Mutational variants of a minibinder against a bacterial phosphatidylinositol kinase

The starting design is an 89-residue minibinder that rests its first two helices against a bacterial phosphatidylinositol kinase, of which the sequence below may be a single domain. All structures and binding effects described here are computed, and none has been measured.

Target: MRNKKNKADVYLRDHKAGLLERTGTGYCFTYYRDYLSLPDAQPVSLTLPLTQTPYKSGQLFPFFFGLLPEGWFLDITCRTLKTDPKNSFDILVASGGDCVGAVTVFPAKEDECI

Starting design: QALLSDGESERALRLVRMQFPLFEMAFNEFRNDLSSIAPSLMKKFAEHMAEQIKLKAENANPKVKRKLKELRKKVLERLAFIEEVIAAQ

Co-folded model of the target and the binder:
């Protein structure tokens, strides 16, 4: 098995704002320094103010949890991935988050060779 | 109509390209086993993809618009198959 996908890039509109990581103890969200240097930088959420310090949580941050698909899209996503609806991070990354909102989530590039 | 910047156009394309494999996986499973996913649910997914691509293409720069239209054509071909399955019921 190659490297497991545990990293996602989080965009606010057309700017790559930060990195969301699934870790052994939970989740970590870190704004990119290039993003923080933008003169008009905005936080992805009022619950995640701009800072250079990584955010850490034992559970998926409420803002990102709120981006999960619901209803029919959740149903077909879970069926297709053959995964439990409780696998929130995998579902978030596969769905891209809220397609009509300003924030989207993409798989981040990771080392693929061992 | 508001035109997308090049950055916004590339983001729109990236989102579609990320979601398109999920749609293709679902469709391939449906085609291989028509009982695996309800035809009405598969149709809803195909219609959703076609509409989202259409909306993102309307104001994208010419390069991205062309690429999105190619992807939408593939979705519409899958939708036609799904509709034939539904009509056969």
């Amino acid at each position: 098995m190659r490297n497991k996908k545990n990293k996602a890039d989080v965009y606010l509109r057309d700017h790559k704002a930060g990195l969301l990581e699934r870790t052994g103890t939970g989740y970590c969200f870190t704004y990119y320094r290039d993003y923080l240097s933008l003169p008009d930088a905005q936080p992805v959420s009022l619950t995640l103010p701009l800072t250079q310090t990584p955010y850490k949580s034992g559970q998926l941050f409420p803002f990102f949890f709120g981006l999960l698909p619901e209803g029919w899209f959740l149903d077909i996503t879970c069926r297709t991935l053959k995964t439990d609806p409780k696998n929130s991070f995998d579902i978030l990354v596969a769905s891209g988050g809220d397609c009509v909102g300003a924030v989207t989530v993409f798989p981040a590039k990771e080392d693929e060779c061992i | 109509q508001a035109l997308l910047s090049d950055g916004e156009s590339e983001r729109a394309l990236r989102l579609v390209r990320m979601q398109f494999p999920l749609f293709e996986m679902a469709f391939n499973e449906f085609r291989n086993d028509l009982s695996s996913i309800a035809p009405s649910l598969m149709k809803k997914f195909a219609e959703h993809m076609a509409e989202q691509i259409k909306l993102k293409a309307e104001n994208a720069n010419p390069k991205v618009k062309r690429k999105l239209k190619e992807l939408r054509k593939k979705v519409l071909e899958r939708l036609a198959f799904i509709e034939e399955v539904i009509a056969a019921q």

Along binder helix 1, E8 and R11 meet the target loop carrying R13 and D14, while R14, L15 and M18 gather around F106 on a target strand. Binder Q19 hydrogen-bonds to the backbone of target S95. Further on, binder L22, M25 and A26 lie against the target's helical stretch from W72 to L81, and binder E29 pairs with target K82. From helix 2, binder L41, K44, F45 and H48 all touch target W72. Each variant is made from, and compared with, the best design so far, called the parent sequence. Mutations always refer to the binder.

1. L15V+M25I alters two hydrophobic residues of helix 1: L15 touches target C99, T104 and F106, and M25 touches target T80. Predicted binding is essentially unchanged, and the parent sequence stays. V15 loses only target C99, I25 still meets target T80, and binder S36 gains a backbone hydrogen bond with target R79. Both sites appear to tolerate these conservative replacements.

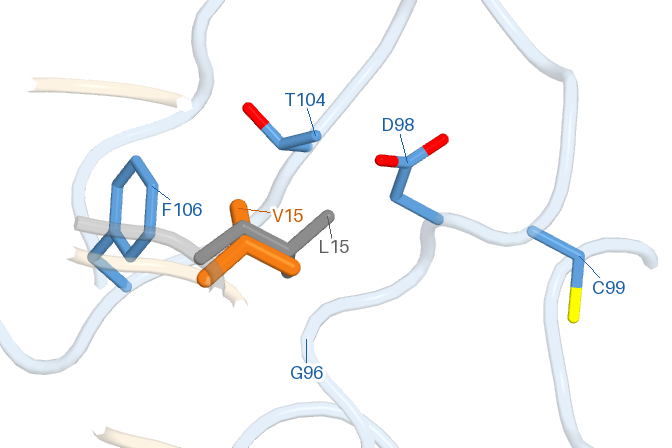
L15V, with the old side chain in gray, the new one in orange, and target residues including C99, T104 and F106 in blue. The close-ups each come from a single predicted structure, whose polar contacts are dashed; the text follows the consensus of the predictions, so the two can differ.

2. E8D+R11E+L22K also lies in helix 1. E8 contacts target D14, R11 hydrogen-bonds to the backbone of target R13 and A102, and L22 sits among target F73, T77, T80 and L81. The variant is a far poorer predicted binder and is dropped. It has no reliable modelled placement, so its contacts are unknown. Burying a lysine charge in a largely nonpolar site is one plausible cause.

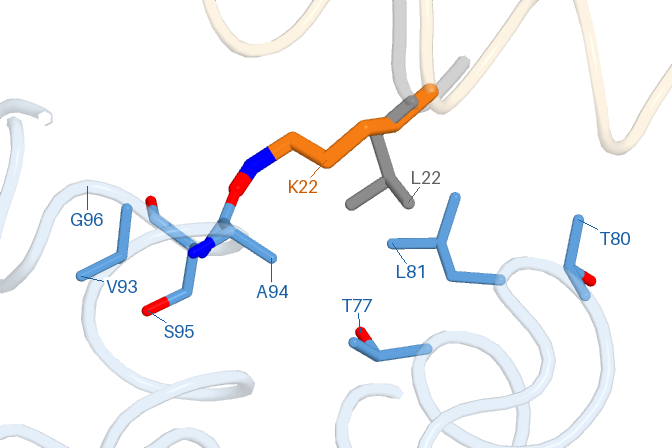
L22K beside target T77, T80, L81 and V93.

3. R11Y+A26I+I37R replaces the arginine at the target's R13 loop, a helix 1 alanine facing target I76 and T80, and a loop isoleucine that grazes target I76. Together these mutations are predicted to weaken binding greatly, and none is kept. No dependable complex emerges. Isoleucine may be too bulky for the space A26 occupies, although the other mutations could contribute.

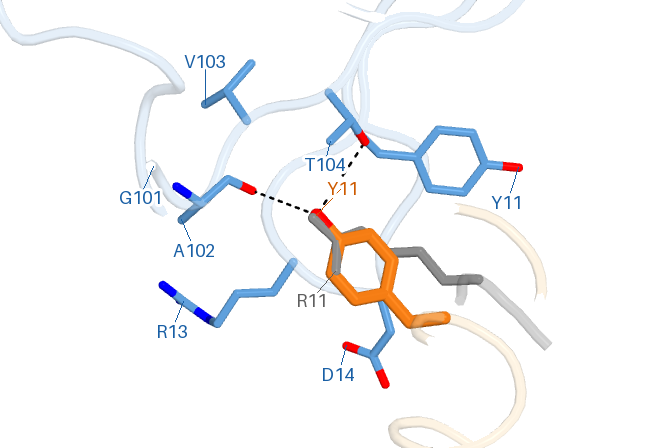
Binder mutation R11Y near target Y11, R13, D14 and A102.

4. R11A+K44R removes the side chain that bonds to the backbone of target R13 and A102, and exchanges the helix 2 lysine lying on target W72. In silico, the variant performs about as well as the parent sequence, which is retained. A11 touches target D14, and R44 stays on target W72. The hydrogen bonds of R11 seem dispensable here, unless R44 offsets their loss.

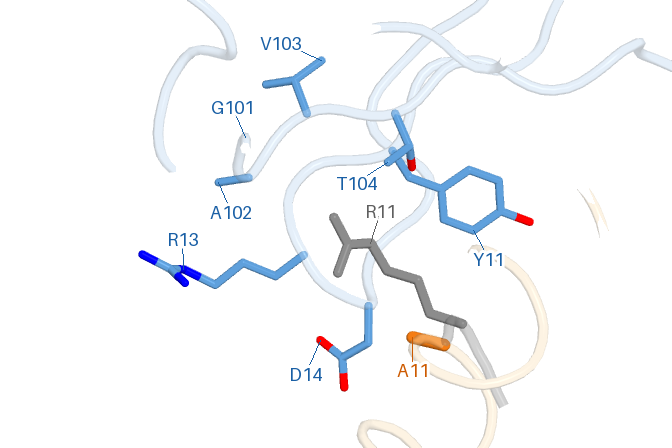
R11A with target R13, D14, A102 and T104.

5. L22K+L41P+K56R changes the leucine amid target F73, T77, T80 and L81, a helix 2 leucine on target W72 and I76, and a helix 2 lysine without a lasting partner. It underperforms severely in silico and is discarded. The binder's position becomes uncertain. Lysine at 22 is again suspect, but proline, which lacks a backbone amide hydrogen, could also disrupt helix 2.

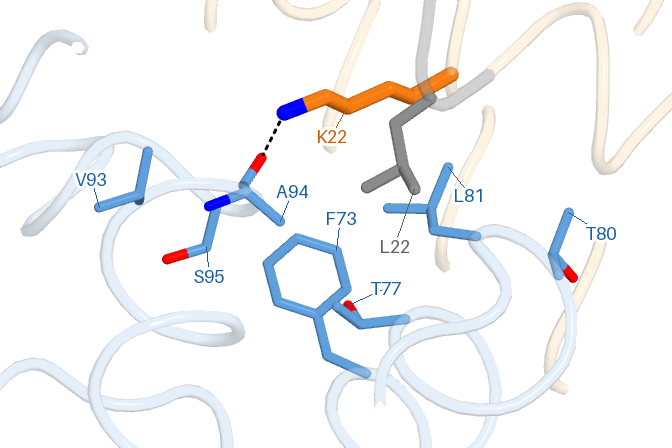
L22K among target F73, T77, T80 and L81.

6. R11E+K44R+Q52G reverses the charge beside target R13, swaps the lysine on target W72, and removes a helix 2 side chain that makes no persistent contact. Predicted binding stays about level, so the parent sequence stands. E11 lies against target R13 and D14, R44 meets target W72, and G52 remains unengaged. This tolerance suggests that R11E alone does not account for variant 2.

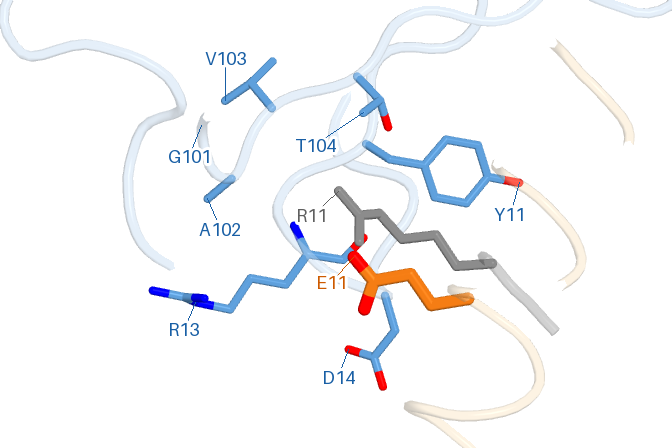
R11E next to target R13, D14 and A102.

7. L4Y+A12V+S35G changes two loop residues and, at position 12, one in helix 1. None has a steady contact with the target. The combination is predicted to strengthen binding and becomes the parent sequence. The new residues make no steady contacts either, but binder E8 now reaches target R13, and binder R11 reaches target Y11 and F106. Binder L15 and M18 lose target C99 and G96, respectively. An indirect adjustment of helix 1 is possible, though the contacts do not identify the mutation responsible.

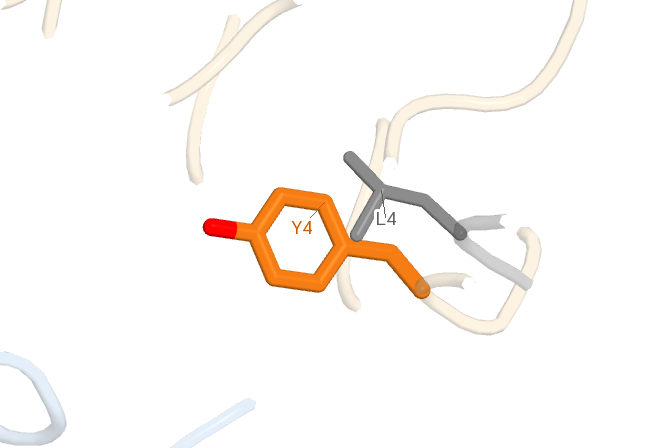
L4Y, with no target residue near enough to be drawn.

8. L15H+Q19N+H48L affects L15, now against target G96, D98 and F106, along with Q19, bonded to the backbone of target S95, and H48, on target W72. The set is predicted to diminish binding sharply and is not carried forward. Without a trustworthy bound structure, the reasons are tentative: histidine may be too polar beside target F106, and asparagine too short to reach target S95.

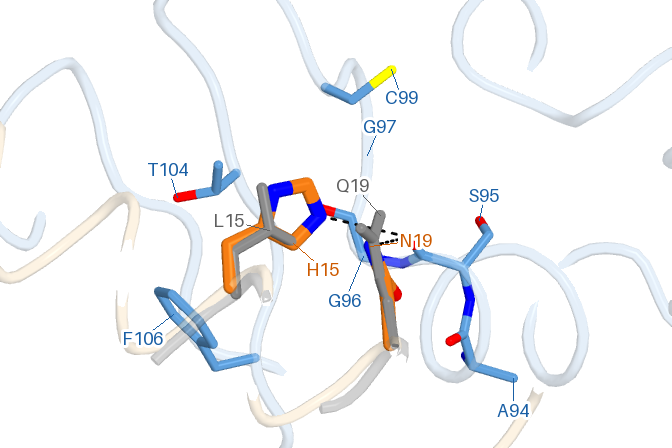
L15H and Q19N with target S95, G96, T104 and F106.

9. F45M+H48F modifies helix 2, where F45 contacts target W72, F73 and I76, and H48 contacts target W72. The result is a poorer predicted binder, leaving the parent sequence in place. M45 loses target F73, whereas F48 spreads across target W72, F73 and C99. Binder E29, S36 and I37 all lose the contacts they make with target R79 in the parent sequence. The added packing at 48 apparently fails to make up for these losses.

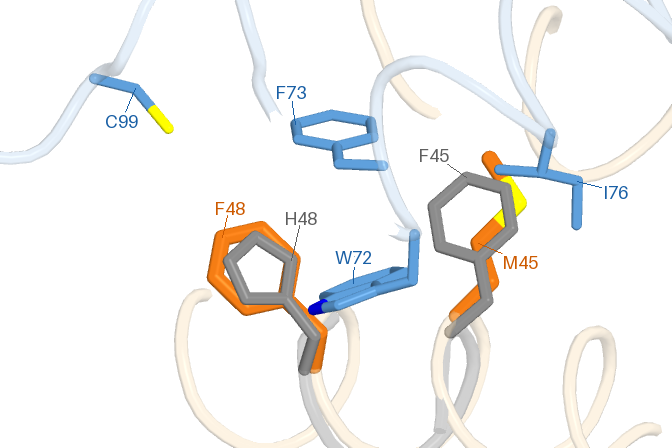
F45M and H48F beside target W72, F73, I76 and C99.

10. G7Y+F45V adds a ring to a helix 1 position that skims target D14 and removes the ring lying on target W72, F73 and I76. The pair is predicted to weaken binding substantially and is rejected. The bound arrangement is unresolved. Valine is short and less suited to helices, so it may leave this hydrophobic patch poorly covered, but an effect of Y7 cannot be excluded.

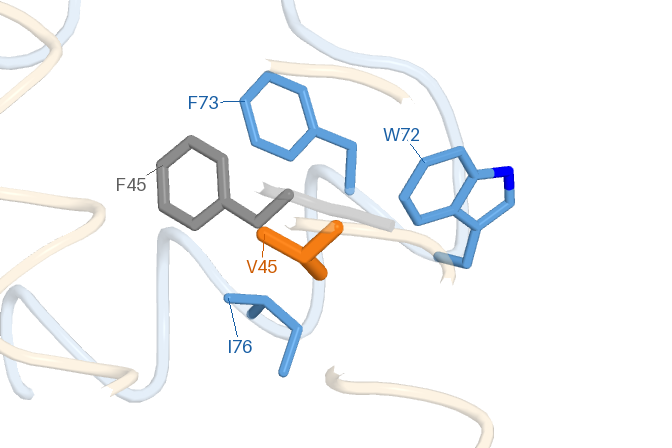
F45V facing target W72, F73 and I76.

11. R14N+L41Y shortens the helix 1 residue resting on target F106 and enlarges the helix 2 residue against target W72 and I76. This variant underperforms by a wide margin in silico, and neither mutation is kept. It cannot be placed reliably on the target. Asparagine may lack the reach to cover target F106, or tyrosine may crowd the target helix.

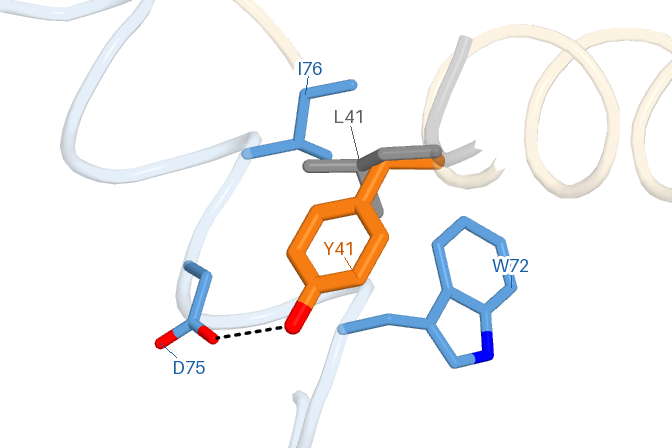
L41Y with target W72, D75 and I76.

12. L15D+M25R+F45M puts charges where L15 meets target G96, D98 and F106 and where M25 meets target T80, and it replaces the ring on target W72, F73 and I76. It is a much poorer predicted binder and is set aside. No convincing binding mode is found. Aspartate at 15 would trade nonpolar packing for a negative charge near target D98, which could explain the contrast with valine in variant 1, although the other mutations may share the cost.

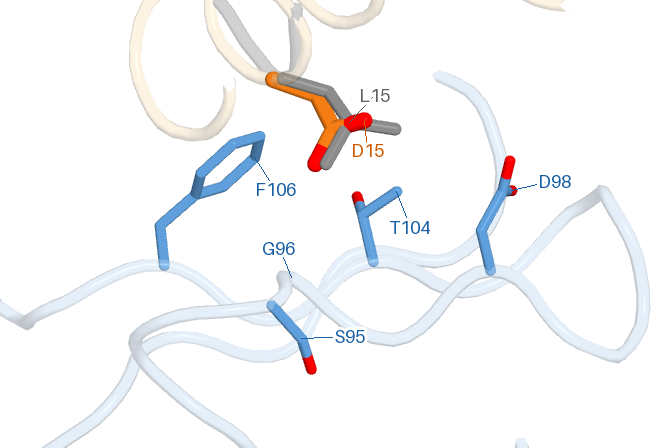
L15D, laid onto the pose of the parent sequence, with target G96, D98 and F106.

13. E8W+Q19R+S36P alters three polar contacts: the salt bridge from E8 to target R13, the bond from Q19 to the backbone of target S95, and the backbone bond between loop residue S36 and target R79. The mutations are predicted to diminish binding and are not adopted. W8 lies on target R13 and T104 and makes a backbone bond with target D14, while R19 keeps target S95 and adds F73. However, P36 only brushes target R79, binder E29 loses its salt bridge there, and binder R11 loses its bond to target T104. The lost polar interactions may outweigh the new packing.

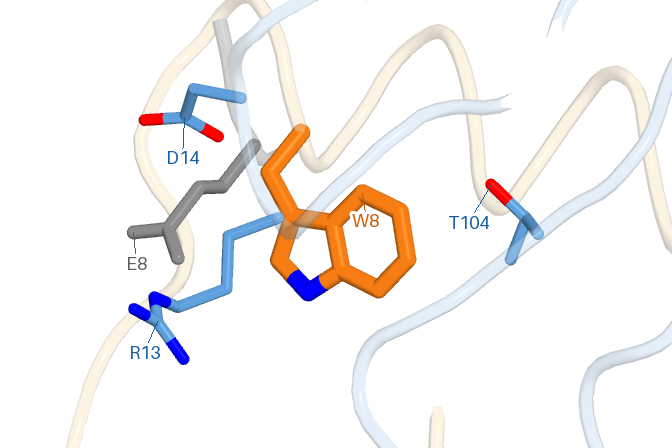
E8W against target R13, D14 and T104.

14. A26L+K44E enlarges the alanine facing target I76 and T80 and reverses the charge of the lysine on target W72. The two are predicted to weaken binding drastically, so the parent sequence is unchanged. There is no credible complex to inspect. As in variant 3, a larger residue at 26 may hold the helices apart, and glutamate may also suit the electron-rich tryptophan ring less well than lysine or arginine.

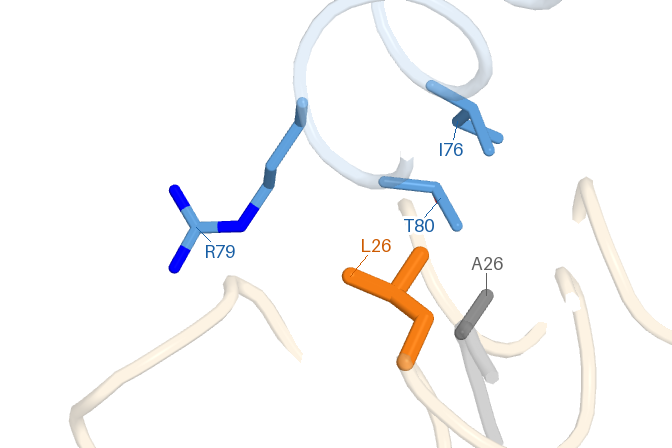
A26L opposite target I76, R79 and T80.

15. F45Y+H48K+Q52W remodels one face of helix 2, where F45 touches target W72, F73 and I76, H48 touches target W72, and Q52 just reaches target D98. The variant outperforms the parent sequence in silico and replaces it. Y45 now lies on target D75 and I76, while K48, W52 and the unmutated M49 all contact target W72. Binder Q19 gains target F73, and binder L22 gains a backbone bond with target T80 but loses L81. Binder A26 and L41 release target I76 and W72, respectively. Surrounding the target tryptophan with a ring and long side chains probably helps, though no single mutation can be credited.

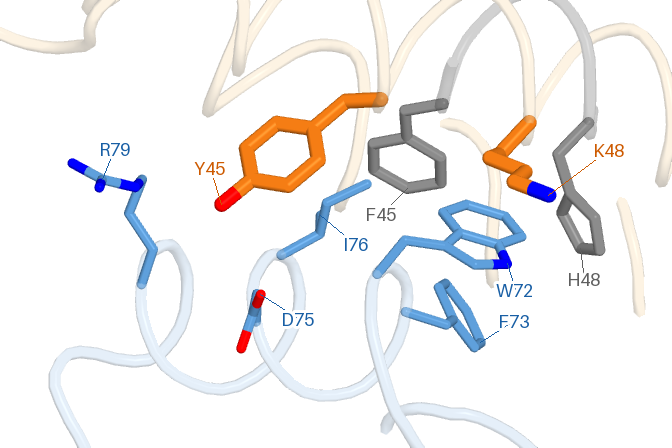
F45Y and H48K with target W72, F73, D75 and I76.

16. R11I+E29M makes two charged helix 1 residues nonpolar. R11 by now touches target Y11, R13, T104 and F106, bonding to T104 and the R13 backbone, and E29 pairs with target K82. The change is predicted to weaken binding and is not retained. I11 keeps most of the packing but neither hydrogen bond, and M29 has only glancing contact with target R79 and T80. Since earlier replacements of R11 are tolerated, the lost salt bridge is a likely contributor, although R11 may matter more in this parent sequence.

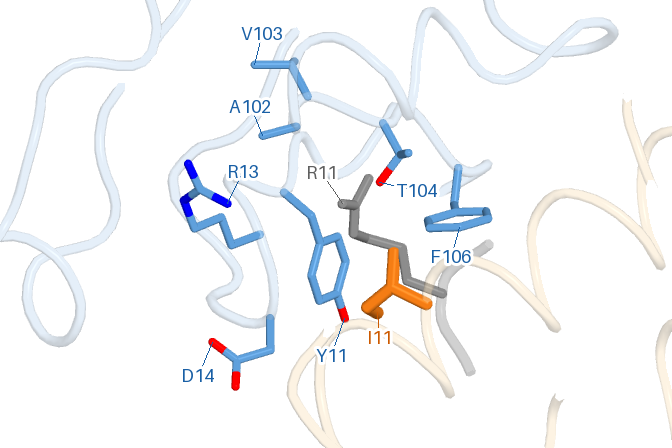
Binder mutation R11I beside target Y11, R13, T104 and F106.

17. L22I+M25L reshapes two hydrophobic residues, L22 against target F73, T77 and T80, and M25 against target T80. The variant underperforms in silico and is dropped. I22 exchanges target F73 for I76, L25 stays on target T80, and binder F23, A26 and Y45 gain interactions with the target helix. Additional contacts evidently need not mean a better fit. Leucine's reach toward target F73 may be what counts, but M25L is not tested separately.

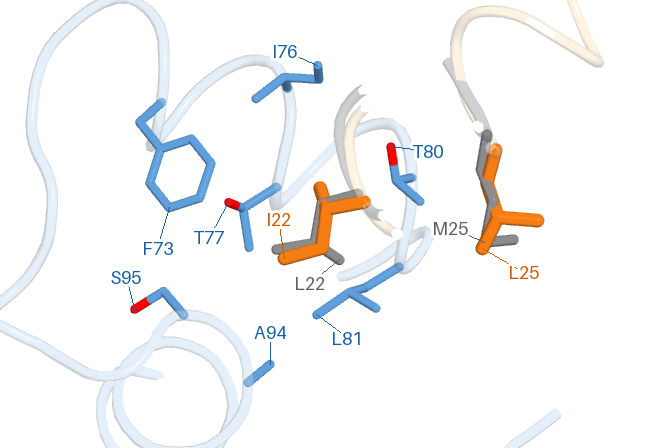
L22I and M25L near target F73, I76, T77 and T80.

18. K44Y+I82V replaces a helix 2 lysine that now only grazes target W72 and trims a helix 3 residue with no stable target contact. The pair is predicted to boost binding, and both mutations enter the parent sequence. Y44 settles against target W72, while V82 stays out of the interface. Aromatic packing is the more direct explanation, although V82 could act through the binder's fold.

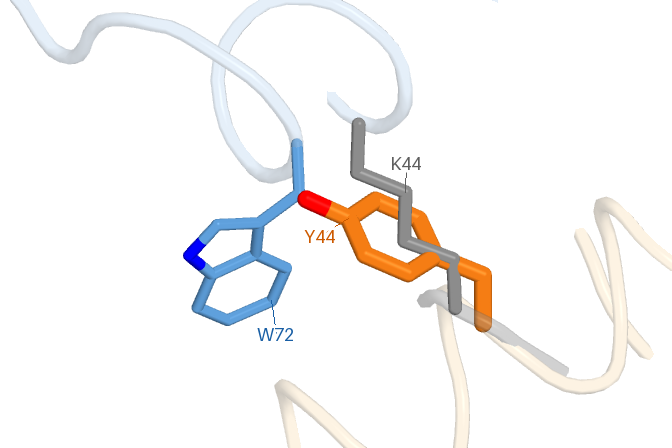
K44Y alongside target W72.

19. E29D+K48N+M49Q shortens the glutamate now paired with target R79 and places polar amides at two helix 2 positions that contact target W72. This is a far poorer predicted binder, and the parent sequence is kept. Its placement is too uncertain to assign contacts. Aspartate may fall short of the salt bridge, and the amides probably offer the tryptophan less nonpolar surface.

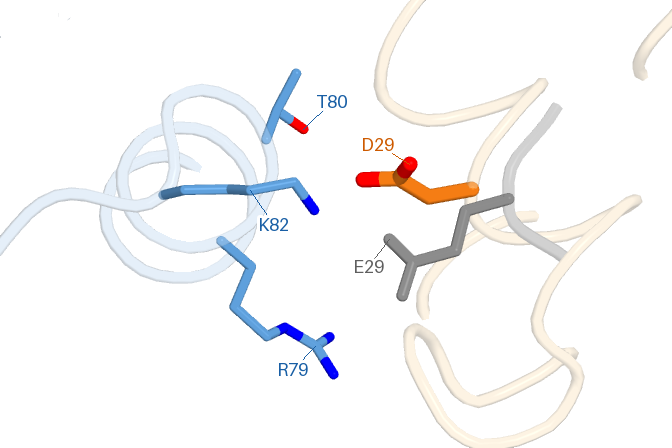
E29D near target R79, T80 and K82.

The best design overall is variant 18, which carries L4Y+A12V+S35G+K44Y+F45Y+H48K+Q52W+I82V. It is a far better predicted binder than the starting design, and its interface is modelled with confidence.

Final design: QALYSDGESERVLRLVRMQFPLFEMAFNEFRNDLGSIAPSLMKYYAEKMAEWIKLKAENANPKVKRKLKELRKKVLERLAFVEEVIAAQ

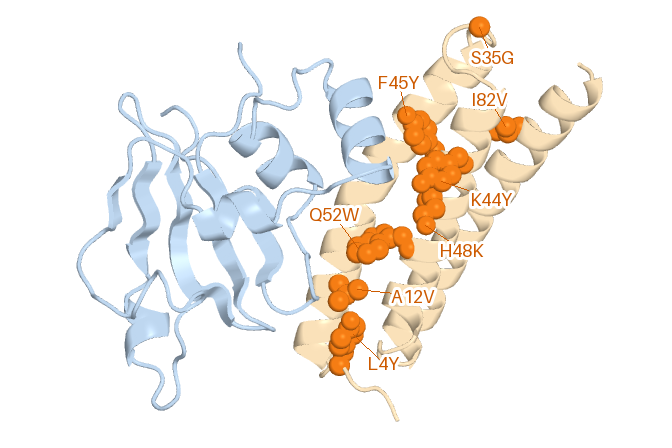
The whole final complex, with the target in pale blue, the binder in pale orange, and side chains that differ from the start as orange spheres.

The predictions favor a binder that surrounds target W72 with aromatic rings and long side chains, here Y44, K48, M49 and W52, and keeps an aromatic residue at 45 against target I76. On helix 1, they favor leucine at 22 against target F73, T77 and T80, a small residue at 26, and a nonpolar residue at 15, which joins binder R14 and M18 around target F106.

Polar contacts frame this modelled core. Binder E8, E29 and K56 form salt bridges with target R13, R79 and D98, respectively, and binder S5, Q19 and S36 hydrogen-bond to target D14, S95 and R79. Binder R11 is well connected but appears replaceable, at least in the starting design.

The predictions disfavor charge at binder positions 15 and 22, bulk at 26, proline or tyrosine at 41, loss of the ring at 45, amides at 48 and 49, and replacement of the glutamate at 29. Each of these cautions is an inference from variants carrying more than one mutation.